The bacterial cold-shock protein presents a mixed chemical problem: exposed aromatic rings lie across its β-strands, bordered by loops rich in charged residues. A binder has to cover the rings while accommodating the polar groups around them. Nothing here is measured in a laboratory; every structure and every effect on binding is a computational prediction.

Target sequence: MSKEQGVVKWFNDAKGFGFIQRETGEDVFVHFRAIQGEGYRSLKEGQAVEFVVTTGDKGLQAEEVTKL

Starting antibody Fv: VH: QVQLQQSGPRLVRPSQTLSLTCAISGDSVTKGLVLWSWIRQSPSRGLEWLGRTFYAYRWINDYAVSVKSRITVNPDTSRNQFTLQLNSVTPEDTALYYCAREHVGFDAEDETGFQYWGQGTLVTVSS VL: QSALTQPASVSGSPGQSITISCTGTSSDIGRFDDVNWYQQHPDKAPKVLLYEISKRASGVSSRFSGSKSGNTASLTISGLQAEDQADYHCSSAAGNVDVVFGGGTKLTVL

A model of the two together, with the target as the first chain:
């Protein structure tokens, strides 16, 4: 599995999801459960992240998301 | 206009599964940036959010901690509806059940909160 | 019981102002701006009045205003009218995805 780097485009703390802008390609969905770490899992617009993209029948999503 | 129409049984026996349906008109259950929730109301606990389903490149479910082990909320795209299943009910699950829609608030002009509600279904759990 | 604490009842006379409090914790009201207020008349579904602490939903009178300080949100109704007699509920985002409600406040207009 190859990891990518990208930048958080938008994240709603109250709803627990957002989107990551990739260096190339379409934006990718991120759910709070995919964020690595303990406690409150959240991201901020502009946050640099590392992640794995999962491709399935329903589209792209980020997994193993780590803040950089 | 968005309208939410509820259906389902009004009496459920203890230990059985409570199942309710929310039919959507004037909108699509797959509409982006909206969340489809179930909320219940009782005299002893007031309003209580149970969980939601929504589409964001895939179907996502989020459930309240208090019911997470017993609840399932499912979309049905072919009928443009979503359902509540609550397993192993007890008399404490007696309540007025609502379905509701909210917006995530992506743009500054988006109004959030539960803007649309179904008519409510009073479900009694009793022997 | 309810995660957010509201007074069980409040009362006021026509033309007066009243304030309903909604107290939570640093994990809900104290952390999030996703704090909403709903009005509920008998036998009706709730109707959103305010969202994001103080923003009025479309068609809601400017007599309804909201604020937050620390872990407490407040709804103020000015120029009280007979039609304002209803139950009022607050809600907040909590934790990562939860929504929590107050126990509700019955407003009586005397």
């Amino acid at each position: 599995m190859s990891k990518e780097q990208g930048v958080v485009k938008w994240f709603n703390d109250a709803k627990g999801f957002g989107f990551i802008q990739r260096e190339t390609g379409e934006d990718v969905f991120v759910h709070f459960r995919a964020i690595q770490g303990e406690g409150y899992r959240s991201l901020k617009e502009g946050q640099a992240v590392e992640f794995v993209v999962t491709t399935g029948d329903k589209g792209l999503q980020a997994e193993e998301v780590t803040k950089l | 206009q968005v309208q939410l129409q509820q259906s389902g049984p009004r009496l459920v026996r203890p230990s059985q599964t409570l199942s309710l349906t929310c039919a959507i008109s004037g909108d699509s259950v797959t509409k982006g940036l909206v969340l489809w929730s179930w909320i219940r109301q009782s005299p002893s606990r007031g309003l209580e959010w149970l969980g939601r389903t929504f589409y964001a490149y895939r179907w996502i479910n989020d459930y309240a901690v208090s019911v997470k082990s017993r609840i399932t909320v499912n979309p049905d795209t072919s009928r443009n509806q979503f359902t509540l299943q609550l397993n192993s009910v007890t008399p404490e699950d007696t309540a007025l059940y609502y379905c509701a829609r909210e917006h995530v608030g992506f743009d500054a002009e988006d109004e959030t909160g539960f803007q649309y509600w179904g008519q409510g279904t009073l479900v009694t759990v009793s022997s | 019981q309810s995660a957010l604490t509201q007074p069980a009842s409040v009362s006021g006379s026509p033309g007066q102002s009243i304030t309903i409090s909604c107290t939570g914790t640093s994990s809900d009201i104290g952390r999030f701006d996703d704090v909403n207020w709903y009005q509920q008349h008998p036998d009706k579904a709730p109707k959103v009045l305010l969202y994001e602490i103080s923003k009025r939903a479309s068609g809601v009178s400017s007599r309804f205003s909201g604020s937050k300080s620390g872990n407490t949100a407040s709804l103020t109704i000015s120029g009280l009218q007979a039609e304002d007699q209803a139950d009022y509920h607050c809600s907040s985002a909590a934790g990562n995805v939860d929504v929590v409600f107050g126990g509700g406040t019955k407003l009586t207009v005397l």

Numbering is sequential along each chain, and binder residues are marked VH or VL. Each variant is made from the baseline, the best design so far, and its substitutions carry forward only where stated.

VL R31I/F32M alters CDR-L1, where both original residues touch target Y40 and the phenylalanine also meets target D13 and A14. The predicted effect on binding is strongly unfavorable. No reliable pose emerges, but the aliphatic replacements may cover the target tyrosine less well than flat guanidinium and phenyl groups.

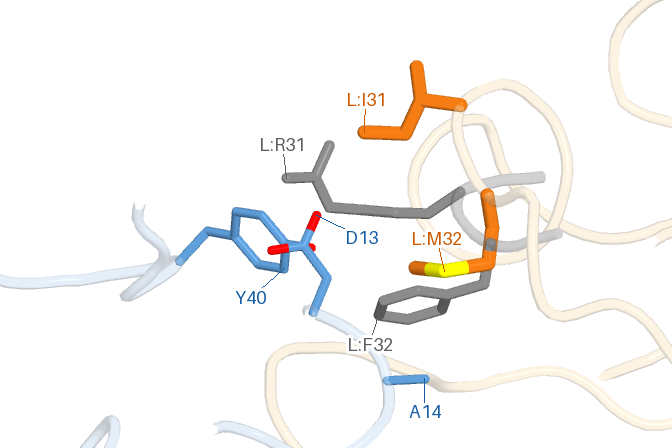
VL R31I/F32M is shown near target D13, A14 and Y40, with old side chains gray, new ones orange and target residues blue. The close-ups each come from a single predicted structure, whose polar contacts are dashed; the text goes by what most predictions agree on, which may be fewer bonds.

VH F106D with VL V97W replaces residues resting against target W10 and F32, respectively. The modelled interaction loses strength against the baseline, and its geometry is uncertain. A carboxylate beside the target indole, or crowding by the new tryptophan, could be responsible.

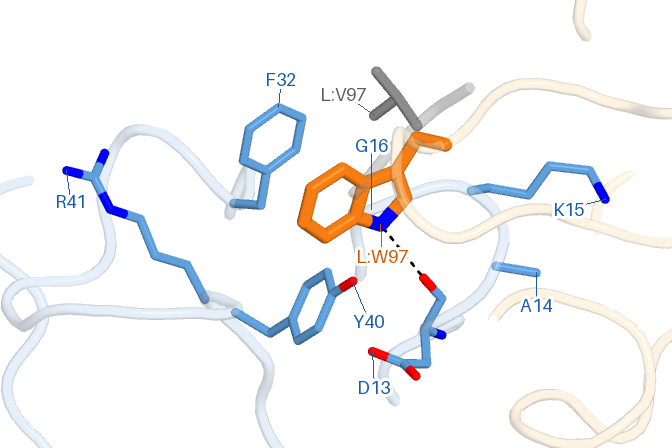
VL V97W is shown with nearby target residues, including F32 and Y40.

VH E102Y/V104R with VL A93Y changes a glutamate paired with target K15, a valine against target W10 and F17, and an alanine against target A14. Binding is expected to be greatly diminished. The new residues cannot be placed confidently, although the lost charge pair and added bulk are plausible causes.

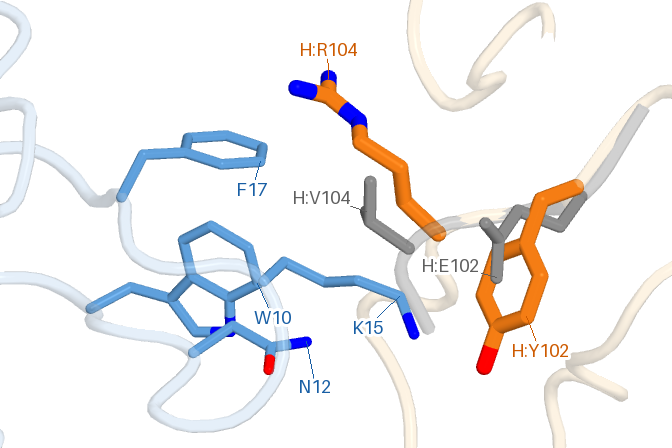
VH E102Y/V104R is overlaid on the baseline pose beside target W10, N12, K15 and F17.

In VH A56Y/V104I with VL N96D, the original alanine touches target F29 and the valine target W10 and F17. The asparagine meets target F32 and Y40 and hydrogen-bonds to the target R41 backbone. Together the substitutions decrease predicted affinity. No dependable structure results; one possibility is that aspartate cannot reproduce the amide's hydrogen bonding.

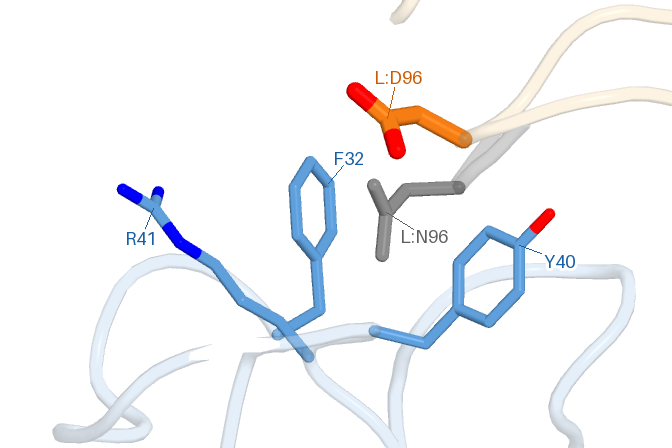
VL N96D appears beside target F32, Y40 and R41.

VH R52L/F54Y/R58S alters CDR-H2, where the original residues respectively graze target K15, contact target F17, and lie against target K58 and Q61, with a hydrogen bond to the latter. The computed effect is unfavorable. With the pose unresolved, the loss cannot be assigned to one substitution.

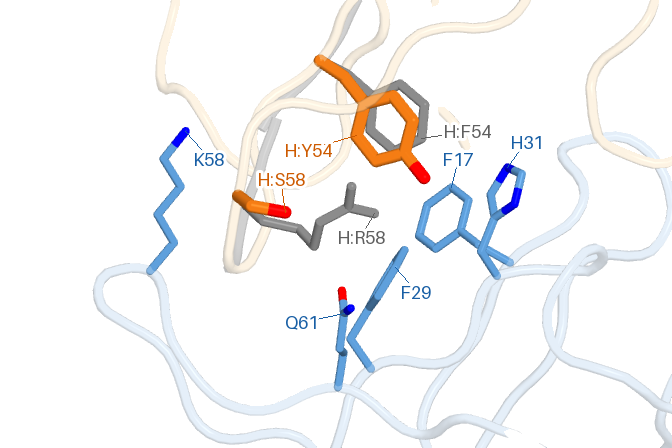
VH F54Y/R58S is overlaid on the baseline pose near target F17, F29, H31, K58 and Q61.

VH F54L/A56Y/E102D changes the partners of target F17, F29 and K15, respectively. The modelled interaction keeps roughly the strength of the baseline, which stays in place. Leucine still meets target F17, tyrosine reaches target W10 and F19, and aspartate preserves the salt bridge. Conserved hydrophobicity and charge probably explain the tolerance, though opposing effects could cancel.

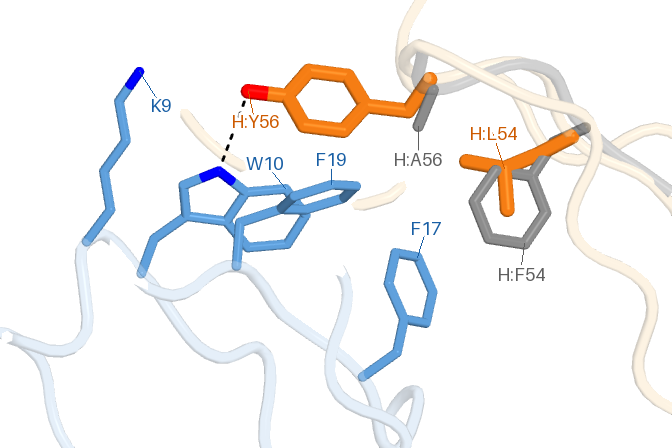
VH F54L/A56Y is shown near target K9, W10, F17 and F19, with the baseline overlaid on the new pose.

VL G95V/N96W replaces a CDR-L3 glycine that brushes target Y40 and the asparagine contacting target F32, Y40 and R41. Diminished binding is expected. The arrangement is uncertain, but the larger residues may crowd this loop while removing the amide's hydrogen bond.

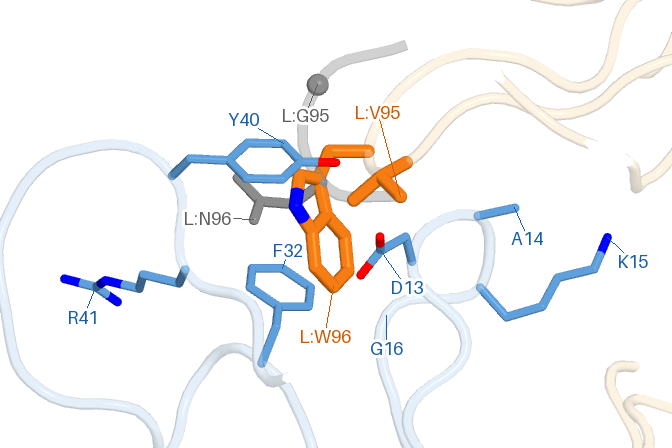
VL G95V/N96W appears among target residues including F32, Y40 and R41.

VH R52D/Y57F/E102Y changes the arginine near target K15, the tyrosine against target F19 and the glutamate paired with that same lysine. Predicted affinity decreases, and no trustworthy pose is found. Loss of the salt bridge is a reasonable, though unisolated, explanation.

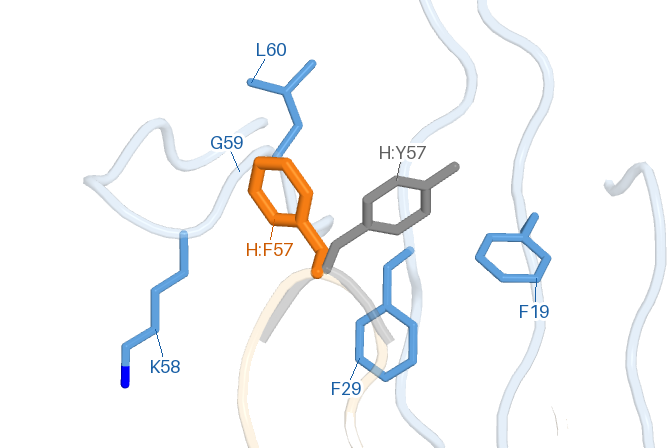
VH Y57F is overlaid on the baseline pose beside target F19, F29 and K58 to L60.

VL D34F/V97E replaces an aspartate that touches target A14 and also pairs with target K15, along with the valine against target F32. The predicted effect is unfavorable. New contacts are undetermined, but the chemistry appears mismatched at both sites, offering a ring to the lysine and a charge to the phenylalanine.

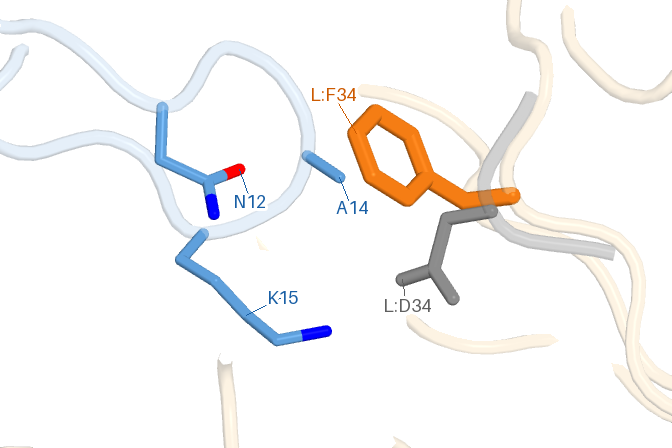
VL D34F is overlaid on the baseline pose near target N12, A14 and K15.

VL F32W/A93P alters two neighbors of target A14, of which the phenylalanine also contacts target D13 and Y40. The modelled interaction is weaker than the baseline and lacks a well-defined pose. The indole may be too large, or proline may distort CDR-L3.

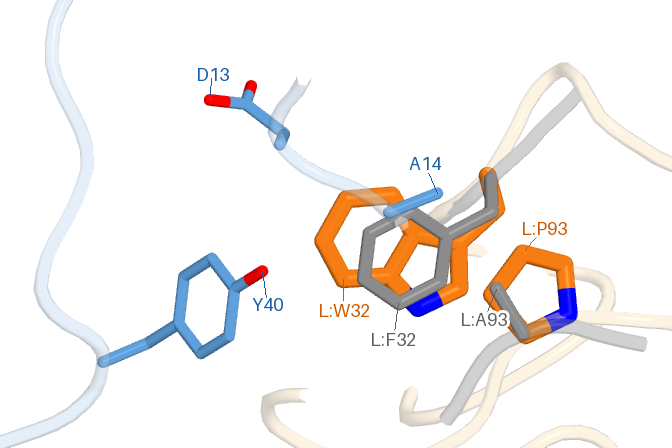
VL F32W/A93P is shown with target D13, A14 and Y40.

VH R52I/F106K with VL F32I replaces the arginine grazing target K15, the ring against target W10, and the ring against target D13, A14 and Y40. Binding is expected to diminish. Without a reliable structure, lost aromatic packing is only a tentative explanation.

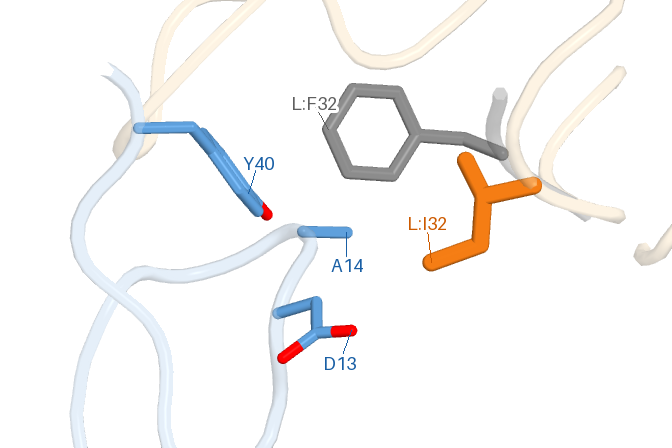
VL F32I is overlaid on the baseline pose beside target D13, A14 and Y40.

VH G32P/R58S changes a CDR-H1 glycine with no persistent target contact and the arginine that meets target K58 and Q61. The pair increases predicted affinity and enters the baseline. Proline likewise makes no stable contact, while serine keeps target K58 and gives up target Q61. Elsewhere, VH V104 gains packing against target N12 and K15, and VL N96 forms a main-chain hydrogen bond with target G16. Proline may stiffen its loop, and serine may relieve repulsion from the target lysine. Neither is isolated, and VH R58S also occurs in an earlier variant predicted to bind less well.

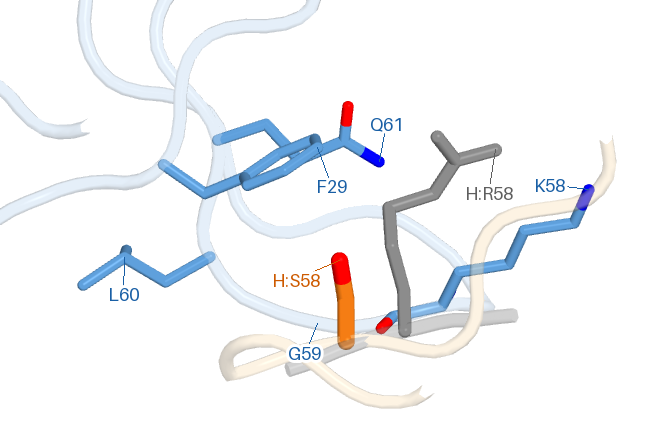
VH R58S appears with target F29 and K58 to Q61.

VH R52F/S58D with VL R31Y replaces an arginine now hydrogen-bonded to the target K15 backbone, the serine against target K58, and the arginine against target Y40. The computed effect is strongly unfavorable. No pose is secure, but losing either arginine's contact could outweigh any attraction between aspartate and target K58.

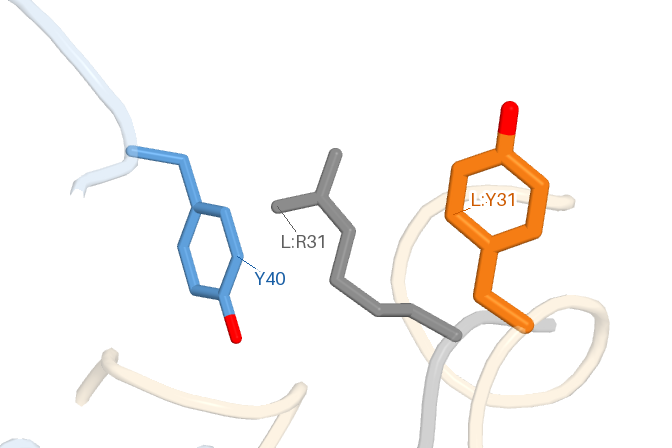
VL R31Y is overlaid on the baseline pose next to target Y40.

VH S58L with VL G95A/N96T changes the serine at target K58, a glycine skimming target D13 and Y40, and the asparagine that contacts target F32 and Y40 and hydrogen-bonds to the target backbone at G16, G39 and R41. The modelled interaction loses strength. Leucine shifts to target F29, alanine has no consistent partner, and threonine only grazes target F32. VL R31 gains a salt bridge to target D13 and VL V97 reaches target K15, but these apparently fail to offset the lost asparagine network.

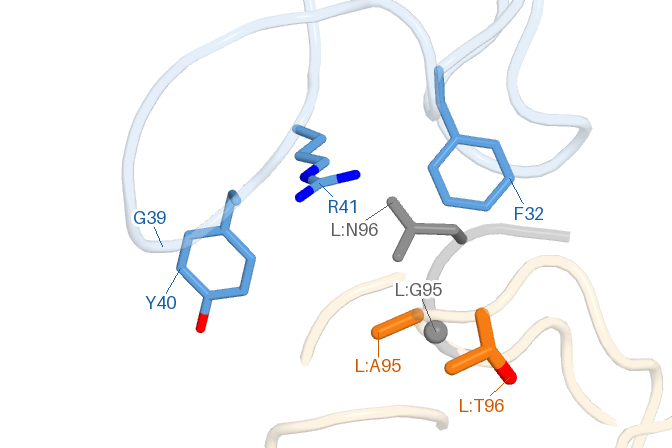
VL G95A/N96T is shown beside target F32, G39, Y40 and R41.

VH F54W/E102S enlarges the ring against target F17 and replaces the glutamate paired with target K15. Greatly diminished binding is expected. The geometry is unresolved, but serine cannot form the salt bridge, and tryptophan may overfill a site that appears to tolerate leucine.

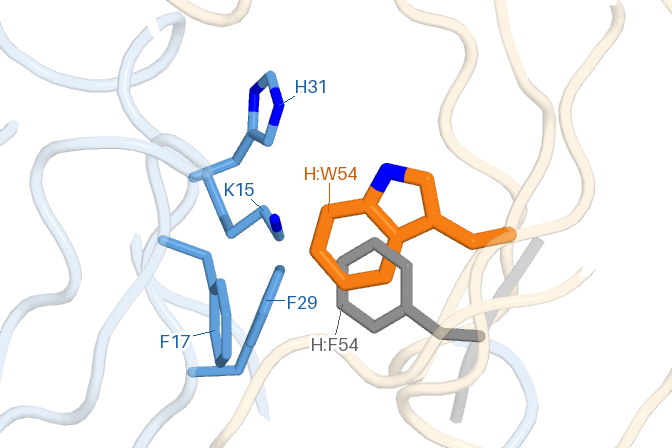
VH F54W appears with target K15, F17, F29 and H31.

VH Y57M/E102D/F106Y alters the partners of target F19, K15 and W10, respectively. Predicted affinity increases, and all three substitutions are retained. Methionine contacts target F19, D27, V28, F29 and L60, aspartate keeps the salt bridge, and tyrosine stays against target W10. VH L35 also gains contact with target F17. The flexible methionine may follow the strand surface better than a rigid ring, although its contribution is not separated from the others.

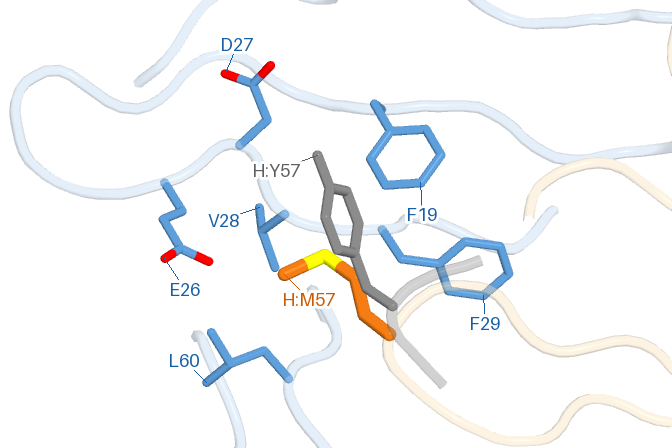
VH Y57M is shown near target F19, E26 to F29 and L60.

The best design overall carries VH G32P/Y57M/R58S/E102D/F106Y with VL unchanged. It is predicted to bind far better than the starting Fv, and its interface is modelled with moderate confidence.

Final sequence: VH: QVQLQQSGPRLVRPSQTLSLTCAISGDSVTKPLVLWSWIRQSPSRGLEWLGRTFYAMSWINDYAVSVKSRITVNPDTSRNQFTLQLNSVTPEDTALYYCARDHVGYDAEDETGFQYWGQGTLVTVSS VL: QSALTQPASVSGSPGQSITISCTGTSSDIGRFDDVNWYQQHPDKAPKVLLYEISKRASGVSSRFSGSKSGNTASLTISGLQAEDQADYHCSSAAGNVDVVFGGGTKLTVL

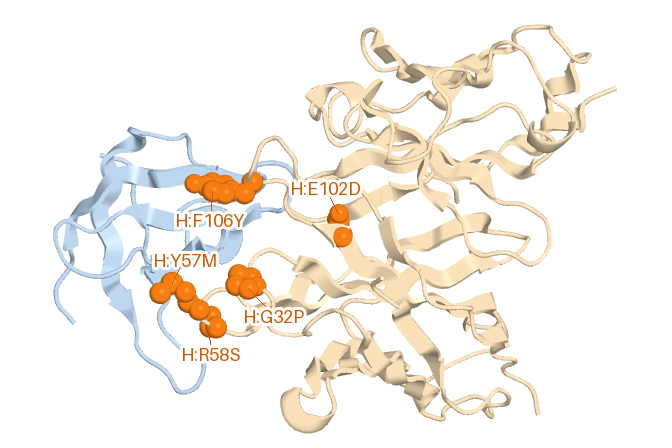
The whole final complex is shown with the target pale blue, the binder pale orange and side chains that differ from the start as orange spheres.

The predictions favor hydrophobic cover for the target's aromatic face: an aromatic ring at VH 106 against target W10, a compact valine at VH 104 against target W10 and F17, phenylalanine or possibly leucine at VH 54, and flexible methionine at VH 57 across target F19 and F29. They also favor acidic residues at VH 102 and VL 34 for target K15; every variant lacking either charge is predicted to bind less well. Around target Y40, the preferred residues are VL R31, F32 and N96, the last hydrogen-bonding to the target backbone. VH R52 is best retained, and VH P32 and S58 are favored as a pair.

The predictions disfavor combinations that put charge at VH 104, VH 106 or VL 97, or that add bulk in CDR-L3. Because every variant combines substitutions, these preferences for individual positions remain inferences.